Designing a minibinder against a Halomonas esterase

The target is an esterase from Halomonas.

Target sequence: MAMMPAAGRGNSSPFPVEDFLVENSVPVAVALPRSEAFAVDTSDAAGEYWIEVALPAQPAPAEGYPVLYVLDGNARLPLLREARETLTRQGPEGDGSPLLIVGIGYPGVERFAVERRSADFTPPMTFRDDGEAGRGGAEAFLDFIAQQLKPLIAERYSINESRQALFGHSLGGLFTLYTMQQCPLCFRDYIAISPSLWWQGGEFKRQLVDLMGDTEWCETLSGRSLLLGVGGDEQSPRPRDQTPERDALRRQRAMVDNTIELGERLQDHCPELATELAVFPGEDHGTVLWPAARRIIQHLSQQD

Starting binder: MTDEEIKQDAKILILLVFDADESMSDDEAIKLVEEKILKNNPDIEEFDFKWTYNDSGGGIDIEYELERR

Predicted complex (target, then binder):
Amino acid sequence: MAMMPAAGRGNSSPFPVEDFLVENSVPVAVALPRSEAFAVDTSDAAGEYWIEVALPAQPAPAEGYPVLYVLDGNARLPLLREARETLTRQGPEGDGSPLLIVGIGYPGVERFAVERRSADFTPPMTFRDDGEAGRGGAEAFLDFIAQQLKPLIAERYSINESRQALFGHSLGGLFTLYTMQQCPLCFRDYIAISPSLWWQGGEFKRQLVDLMGDTEWCETLSGRSLLLGVGGDEQSPRPRDQTPERDALRRQRAMVDNTIELGERLQDHCPELATELAVFPGEDHGTVLWPAARRIIQHLSQQD
Amino acid sequence: MTDEEIKQDAKILILLVFDADESMSDDEAIKLVEEKILKNNPDIEEFDFKWTYNDSGGGIDIEYELERR
Repeated sequence: MAMMPAAGRGNSSPFPVEDFLVENSVPVAVALPRSEAFAVDTSDAAGEYWIEVALPAQPAPAEGYPVLYVLDGNARLPLLREARETLTRQGPEGDGSPLLIVGIGYPGVERFAVERRSADFTPPMTFRDDGEAGRGGAEAFLDFIAQQLKPLIAERYSINESRQALFGHSLGGLFTLYTMQQCPLCFRDYIAISPSLWWQGGEFKRQLVDLMGDTEWCETLSGRSLLLGVGGDEQSPRPRDQTPERDALRRQRAMVDNTIELGERLQDHCPELATELAVFPGEDHGTVLWPAARRIIQHLSQQD
Repeated sequence: MTDEEIKQDAKILILLVFDADESMSDDEAIKLVEEKILKNNPDIEEFDFKWTYNDSGGGIDIEYELERR
């Protein structure tokens, strides 16, 4: 039992500061509640993925959990988990979202595996013009998700196979659009935030725009949704970290203009896809994740 | 890797760092790219670079110094 301090000892604490600790307390790592992780090896030896799963407090519905797959899972799983907890009532007796969140990440990475994600998220190119060896691996990464990861998740958890969503930011947003292009039935809901449509001189954007003229492809999108978002300041100078070079790069990438144009073209030319376009005022390429996380959870909670 | 290939790799890597993490400063990004170049190329003892952006010259320009072992 810790001793109670005697009054009037003359410092701001009657005990040494170390006496404020519960006896024998030692620092421990903080874990996210109702969250677990495992490594998945690819069948083609491309490497290991670090898969994090954040379960809702509710048991699975009779039809199984709706699922959100989140790219850059090392950074984004905790963000989306907290958004779910904050925006819905959680708890065993709550009526909060029963959304299962699956983060697709990389082993040994704190936030971003820059080289591995760039390989996984970039589409195969019809031309090659520089040192892009080891990139353009989106086909194999999509195969991993569709043929290994989704079946593994469905084996471990009760999954509503008709309510599966994919979310990516930046190059992950580009991959999300690539997935919608190549495998429209792989997910019901696609969420691309600040997609890197600038990649390879805008080649993927041009290919996707051309594909909108294919009525058969647009018809495969029927019953699918796309939430397409961008921060309103993503091509503006930032008050902090303002260098002429960074500002010029933001202008050249034209993240805002490219995202708005794509969204408007999809709405005009592929109405079979339920496209929602969101511009988040005052947000830059990094800060956009905060309002986007709110919007994503709201979007998925309202889908029937 | 040739010097030109190293230069091109640094050019791509700096873009990819900013794509992933907007909060990273130029100094942090440069250090990260330099570390990755050195890790991936054991025959290089030192690598330092500067990047600039040229609207009329096709985007990113790299000026560098490297020393092989």

Every structure and change in binding described here comes from computation rather than experiment.

1. In the starting binder, the first parent, loop residue E22 forms salt bridges with target R238, R246 and R250, the M24 backbone hydrogen-bonds to target R246, and K36 in helix 2 pairs with target E115. Do E22P, M24L and K36L give the target a stronger partner? Yes, the prediction is a stronger one, and this design becomes the parent. P22 and L24 keep the backbone bonds to target R246, and L36 rests against target E115. The salt bridges appear dispensable, and proline may steady the loop, though no single replacement can take the credit.

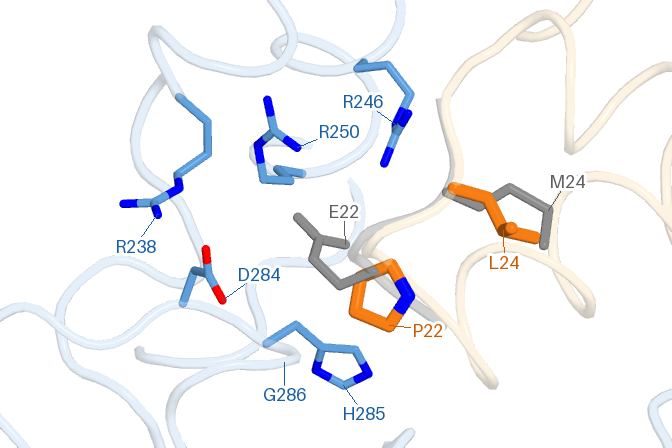
E22P and M24L near target R238, R246, R250 and H285, with old side chains gray, new ones orange and target residues blue. These views use one predicted model apiece and draw its polar contacts as dashes; the text follows the consensus of the predictions, so the two can differ.

2. In helix 1, L13 grazes target E115 and R135, L16 lies against target S118 and W199, and V17 meets target V114. What is the likely effect of L13P, L16D and V17L? Likely a large loss in binding, so the parent stays. No reliable pose emerges to explain it, but proline may disrupt the helix while aspartate puts a charge on a largely nonpolar patch.

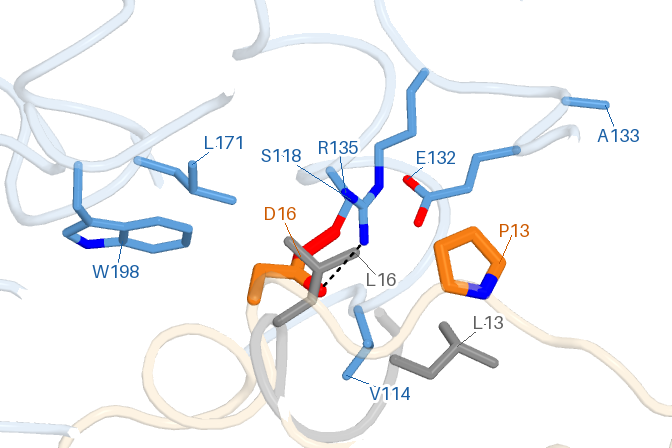
L16D and L13P near target V114, S118, R135 and L171.

3. Binder D9 in helix 1 pairs with target R135, and Y53 in strand 1 touches target E245, A248 and Q252. Relative to the parent, is the design with D9E and Y53P a tighter or a looser binder? It is predicted to be tighter, and both replacements are carried forward. E9 keeps the salt bridge, and P53 sits against target P244, E245 and A248. Binder I14 and F18 now reach target L249, and binder L16 reaches target L171, suggesting that the pair lets helix 1 settle more snugly.

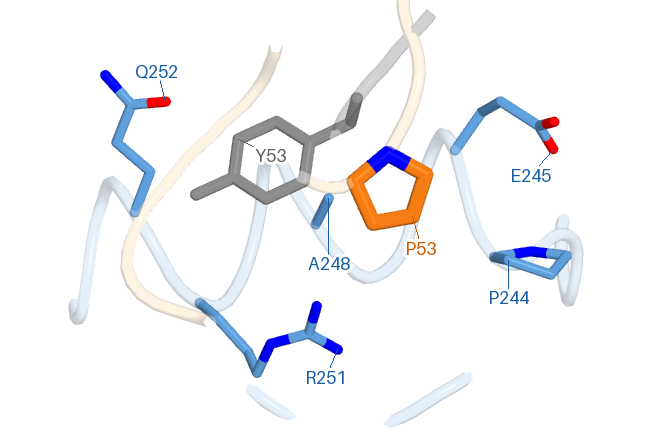
Y53P beside target P244, E245, A248 and Q252.

4. Binder D19 in helix 1 pairs with target R117 and hydrogen-bonds to target S170, L171, S196 and H285. Binder I14 and strand residue W51 touch target L249, and W51 also meets target E245. Could I14Y, D19Y and W51A weaken the interaction? Yes, they likely weaken it greatly, and the parent is kept. The model finds no dependable placement. Tyrosine probably cannot fit the aspartate's polar network, and alanine gives up tryptophan's broad surface.

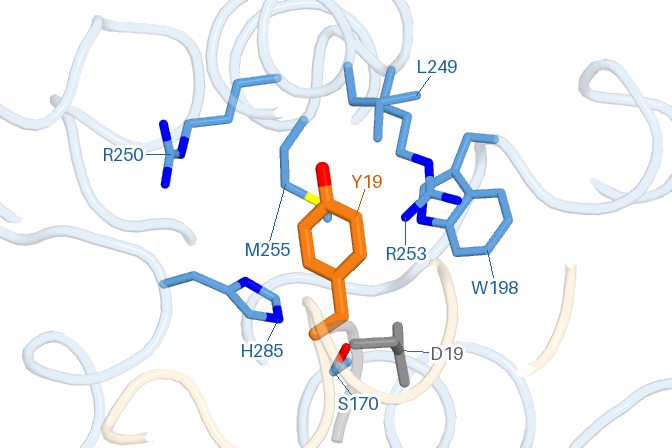
D19Y among target S170, W198, R253 and H285.

5. Binder I12 in helix 1 leans on target W199, while loop residue G57 only brushes target R251. Would I12R and G57D hurt the binder's grip? Yes, predicted binding falls sharply, and neither is retained. R12 merely skims target E115 and E132, D57 finds no lasting partner, and binder I14, L15 and L16 each lose nonpolar contact. A charged residue at position 12 may unseat this face of the helix, though losing the flexible glycine could also matter.

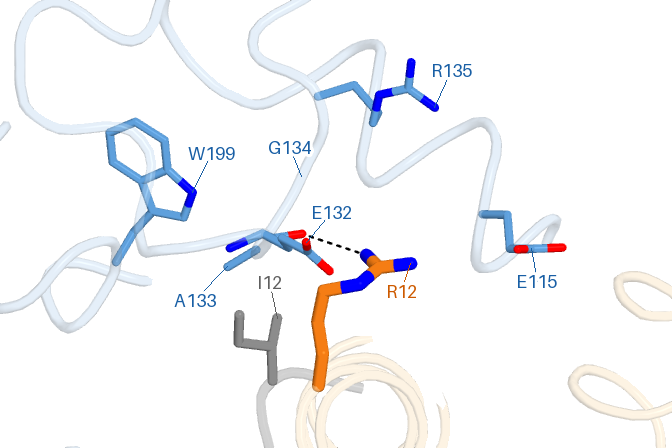
I12R near target E115, E132 and W199.

6. Binder E9 pairs with target R135, and L15 in helix 1 nestles among target W198, L249 and Q252. Do E9R and L15E make a stronger partner than the parent? No, the model predicts a far weaker one, which is set aside. R9 switches to target E115, and E15 hardly reaches target W198 and R253. Glutamate is probably a poor match for the aromatic and aliphatic surface that leucine covers.

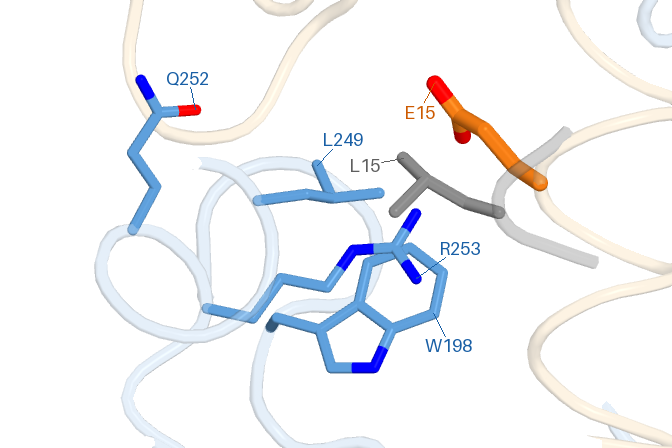
L15E among target W198, L249, Q252 and R253.

7. Binder D21, in the loop after helix 1, pairs with target R111 and touches target F112, while binder E9 and I14 meet target R135 and L249, respectively. What are E9N, I14V and D21E likely to do? A large loss in binding is likely, so the parent stands. N9 holds target R135 by a hydrogen bond only, V14 has no stable contact, and E21 keeps target F112 but loses R111. Lost charge pairing and a shorter side chain at position 14 may both contribute.

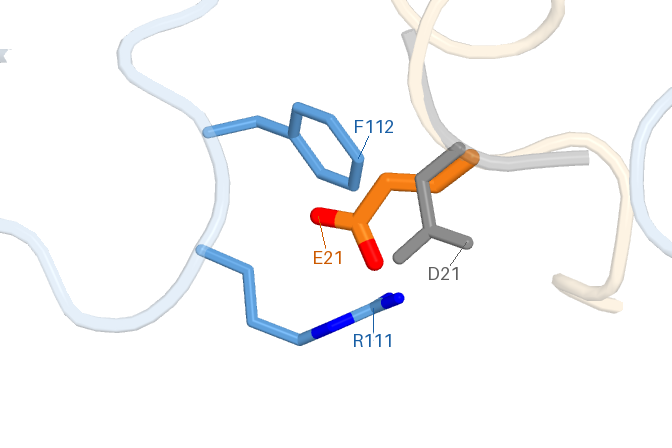
D21E beside target R111 and F112.

8. The parent has E9 paired with target R135 and L15 against target W198, L249 and Q252. Is the design with E9K and L15N tighter or looser? It is much looser in the prediction and is not kept. The binder shifts, with K9 pairing with target E115 and N15 hydrogen-bonding to target R253. As in design 6, polar chemistry seems a poor substitute for L15, but both designs also reverse the charge at position 9, so the causes cannot be separated.

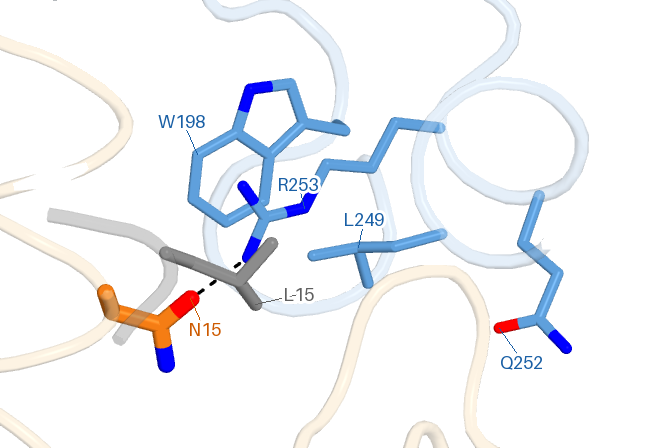
L15N among target W198, L249, Q252 and R253.

9. Binder F18 in helix 1 covers target R246 and L249, and binder W51 touches target L249 and hydrogen-bonds to the backbone of target E245. Could F18I and W51H weaken the interaction? Yes, it is expected to weaken severely, leaving the parent in place. I18 retains only target R246, and H51 touches target E245 without the hydrogen bond. The smaller side chains apparently cannot enclose target L249.

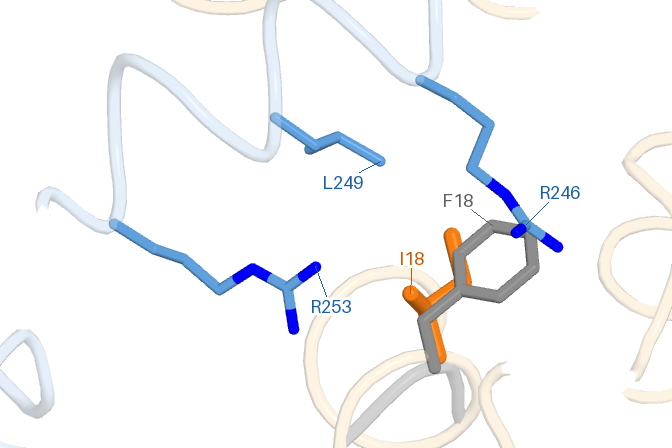
F18I near target R246, L249 and R253.

10. Binder A20, at the end of helix 1, tucks against target F112 and R117, and binder D21 engages target R111 and F112. Would A20E and D21V hurt the grip? Yes, computed binding is far weaker, and both are dropped. E20 forms a salt bridge with target R117 while binder D19 loses its own, and V21 makes no persistent contact. The added glutamate may compete with D19 and disturb its network.

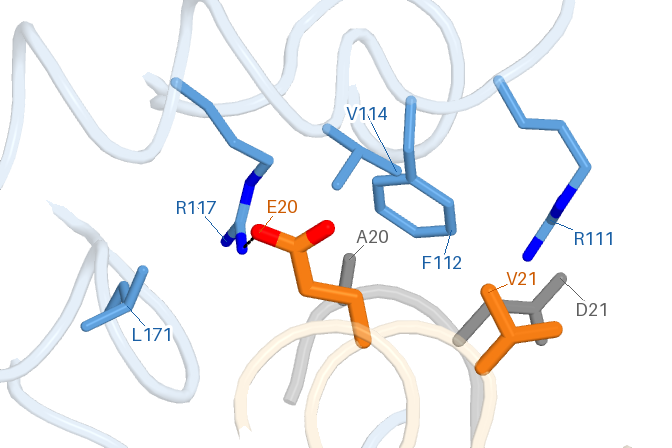
A20E and D21V near target R111, F112 and R117.

11. Binder I12 touches target W199, L36 touches target E115, and I60 in strand 2 lies on target A248 and L249. Does the target gain a stronger partner from I12M, L36E and I60L? No, a much weaker one is predicted, and the parent remains. M12 keeps target W199 and adds E132 and R135, but E36 sits by the like-charged target E115, and L60 only grazes target L249. Repulsion and poorer strand packing plausibly outweigh anything methionine adds.

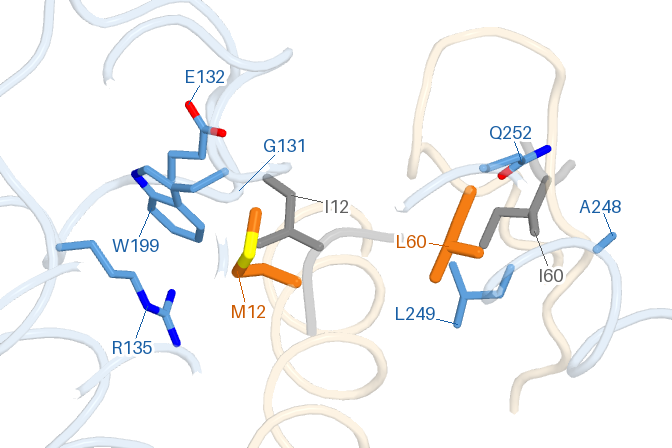
I12M and I60L with target E132, R135, W199, A248 and L249.

12. Binder E9 pairs with target R135, L16 contacts target S118, L171 and W199, and D19 holds the network around target R117 and S170. What is the likely effect of E9R, L16I and D19P? Likely a steep loss in binding, so none is adopted. There is no trustworthy pose to inspect. Proline removes the carboxylate and may distort the helix, consistent with a need for D19, though the other replacements could share the blame.

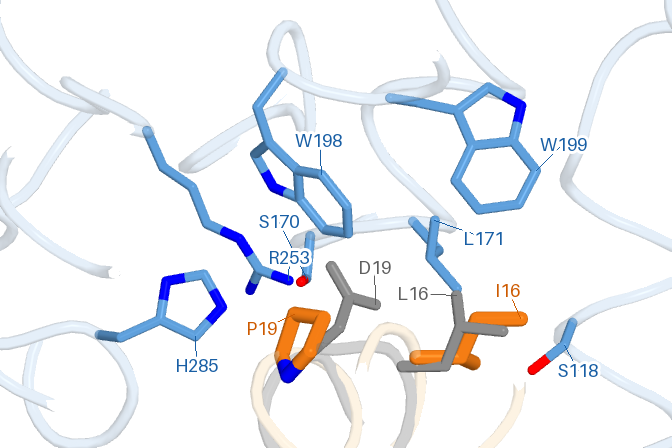
D19P and L16I among target S118, S170, L171, W199 and H285.

13. Binder loop residue S23 lightly touches target R111, and L32 in helix 2 lightly touches target V114. Do S23D and L32F make a tighter or a looser binder than the parent? The modelled binder is far looser and is passed over. D23 gains salt bridges with target R238 and R240, and F32 presses on target V114, gains that do not explain the result. Binder D19 loses packing against target S170 and L171, so the new contacts may come at the expense of the central fit.

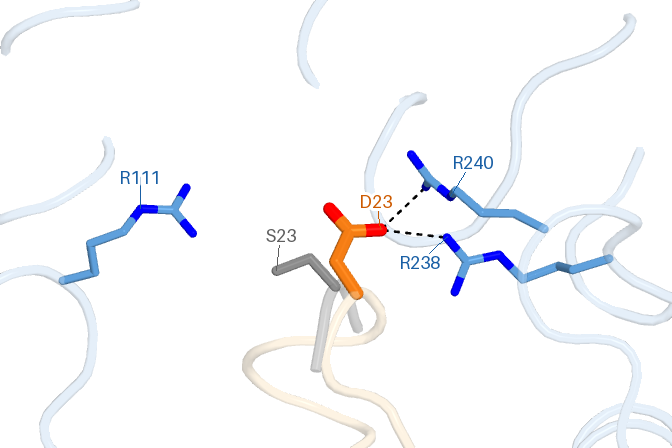
S23D near target R111, R238 and R240.

14. Binder L16 rests on target S118, L171 and W199, while loop residue S25 has no regular partner. Could L16D and S25T weaken the interaction? Yes, likely by a wide margin, and the parent is unchanged. The pose moves: D16 bonds to target S118 and R135 instead of covering L171 and W199, and T25 brushes target D241 and R246. Together with design 2, this suggests that position 16 needs a nonpolar side chain.

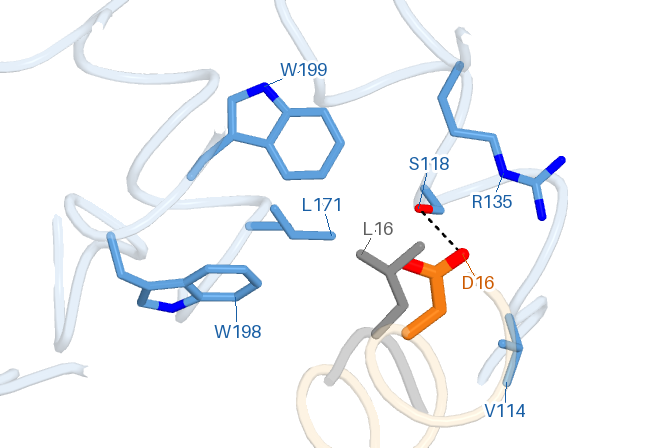
L16D among target S118, R135, L171 and W199.

15. Binder D21 engages target R111 and F112, W51 lies on target E245 and L249, and its strand neighbour T52 skims target E245. Would D21I, W51R and T52H hurt the binder's hold? Yes, predicted binding drops heavily, and they are not carried forward. In a shifted pose, I21 keeps only target F112, R51 scarcely reaches target T243, and H52 has no steady partner. Losing both the salt bridge and the tryptophan packing probably loosens the fit.

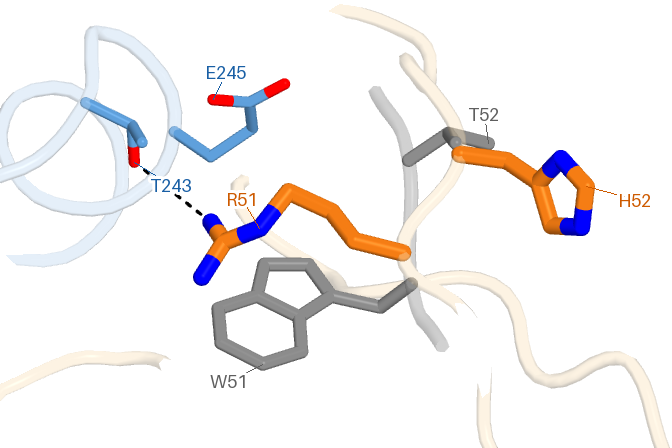
W51R and T52H near target T243 and E245, with the old binder laid onto the new pose.

The best overall is design 3, which carries D9E, E22P, M24L, K36L and Y53P and is predicted to bind far better than the start.

Final binder: MTDEEIKQEAKILILLVFDADPSLSDDEAIKLVEELILKNNPDIEEFDFKWTPNDSGGGIDIEYELERR

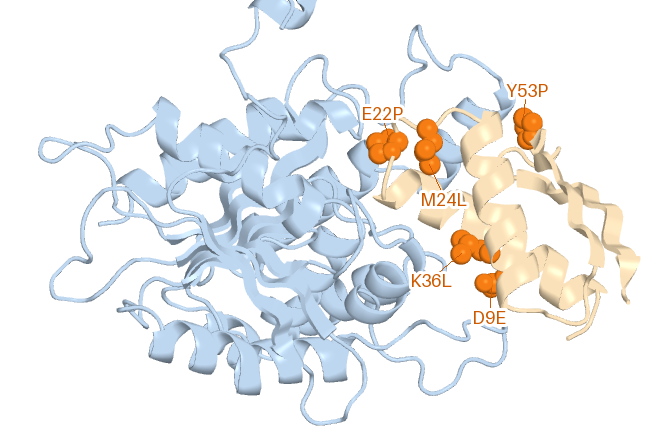
The whole final complex, with the target pale blue, the binder pale orange and side chains that differ from the start as orange spheres.

The predictions favor a binder whose first helix presents an aspartate beside a nonpolar face, although each position's role is inferred from replacements made in groups. Binder D19 ties into target R117, S170, S196 and H285, with a small A20 next to it. Binder I12, L15 and L16 cover the patch formed by target L171, W198 and W199, while binder I14, I60 and the large aromatics F18 and W51 surround target L249. Acidic E9 and D21 on the binder pair with target R135 and R111. Proline is accommodated at binder positions 22 and 53, and leucine at 24 and 36.

The predictions argue against proline within helix 1, charged or polar residues on its nonpolar face, replacing D19, shrinking the aromatics, and placing an acid at binder position 20 or next to target E115. They favor preserving the central fit over adding salt bridges at its edge.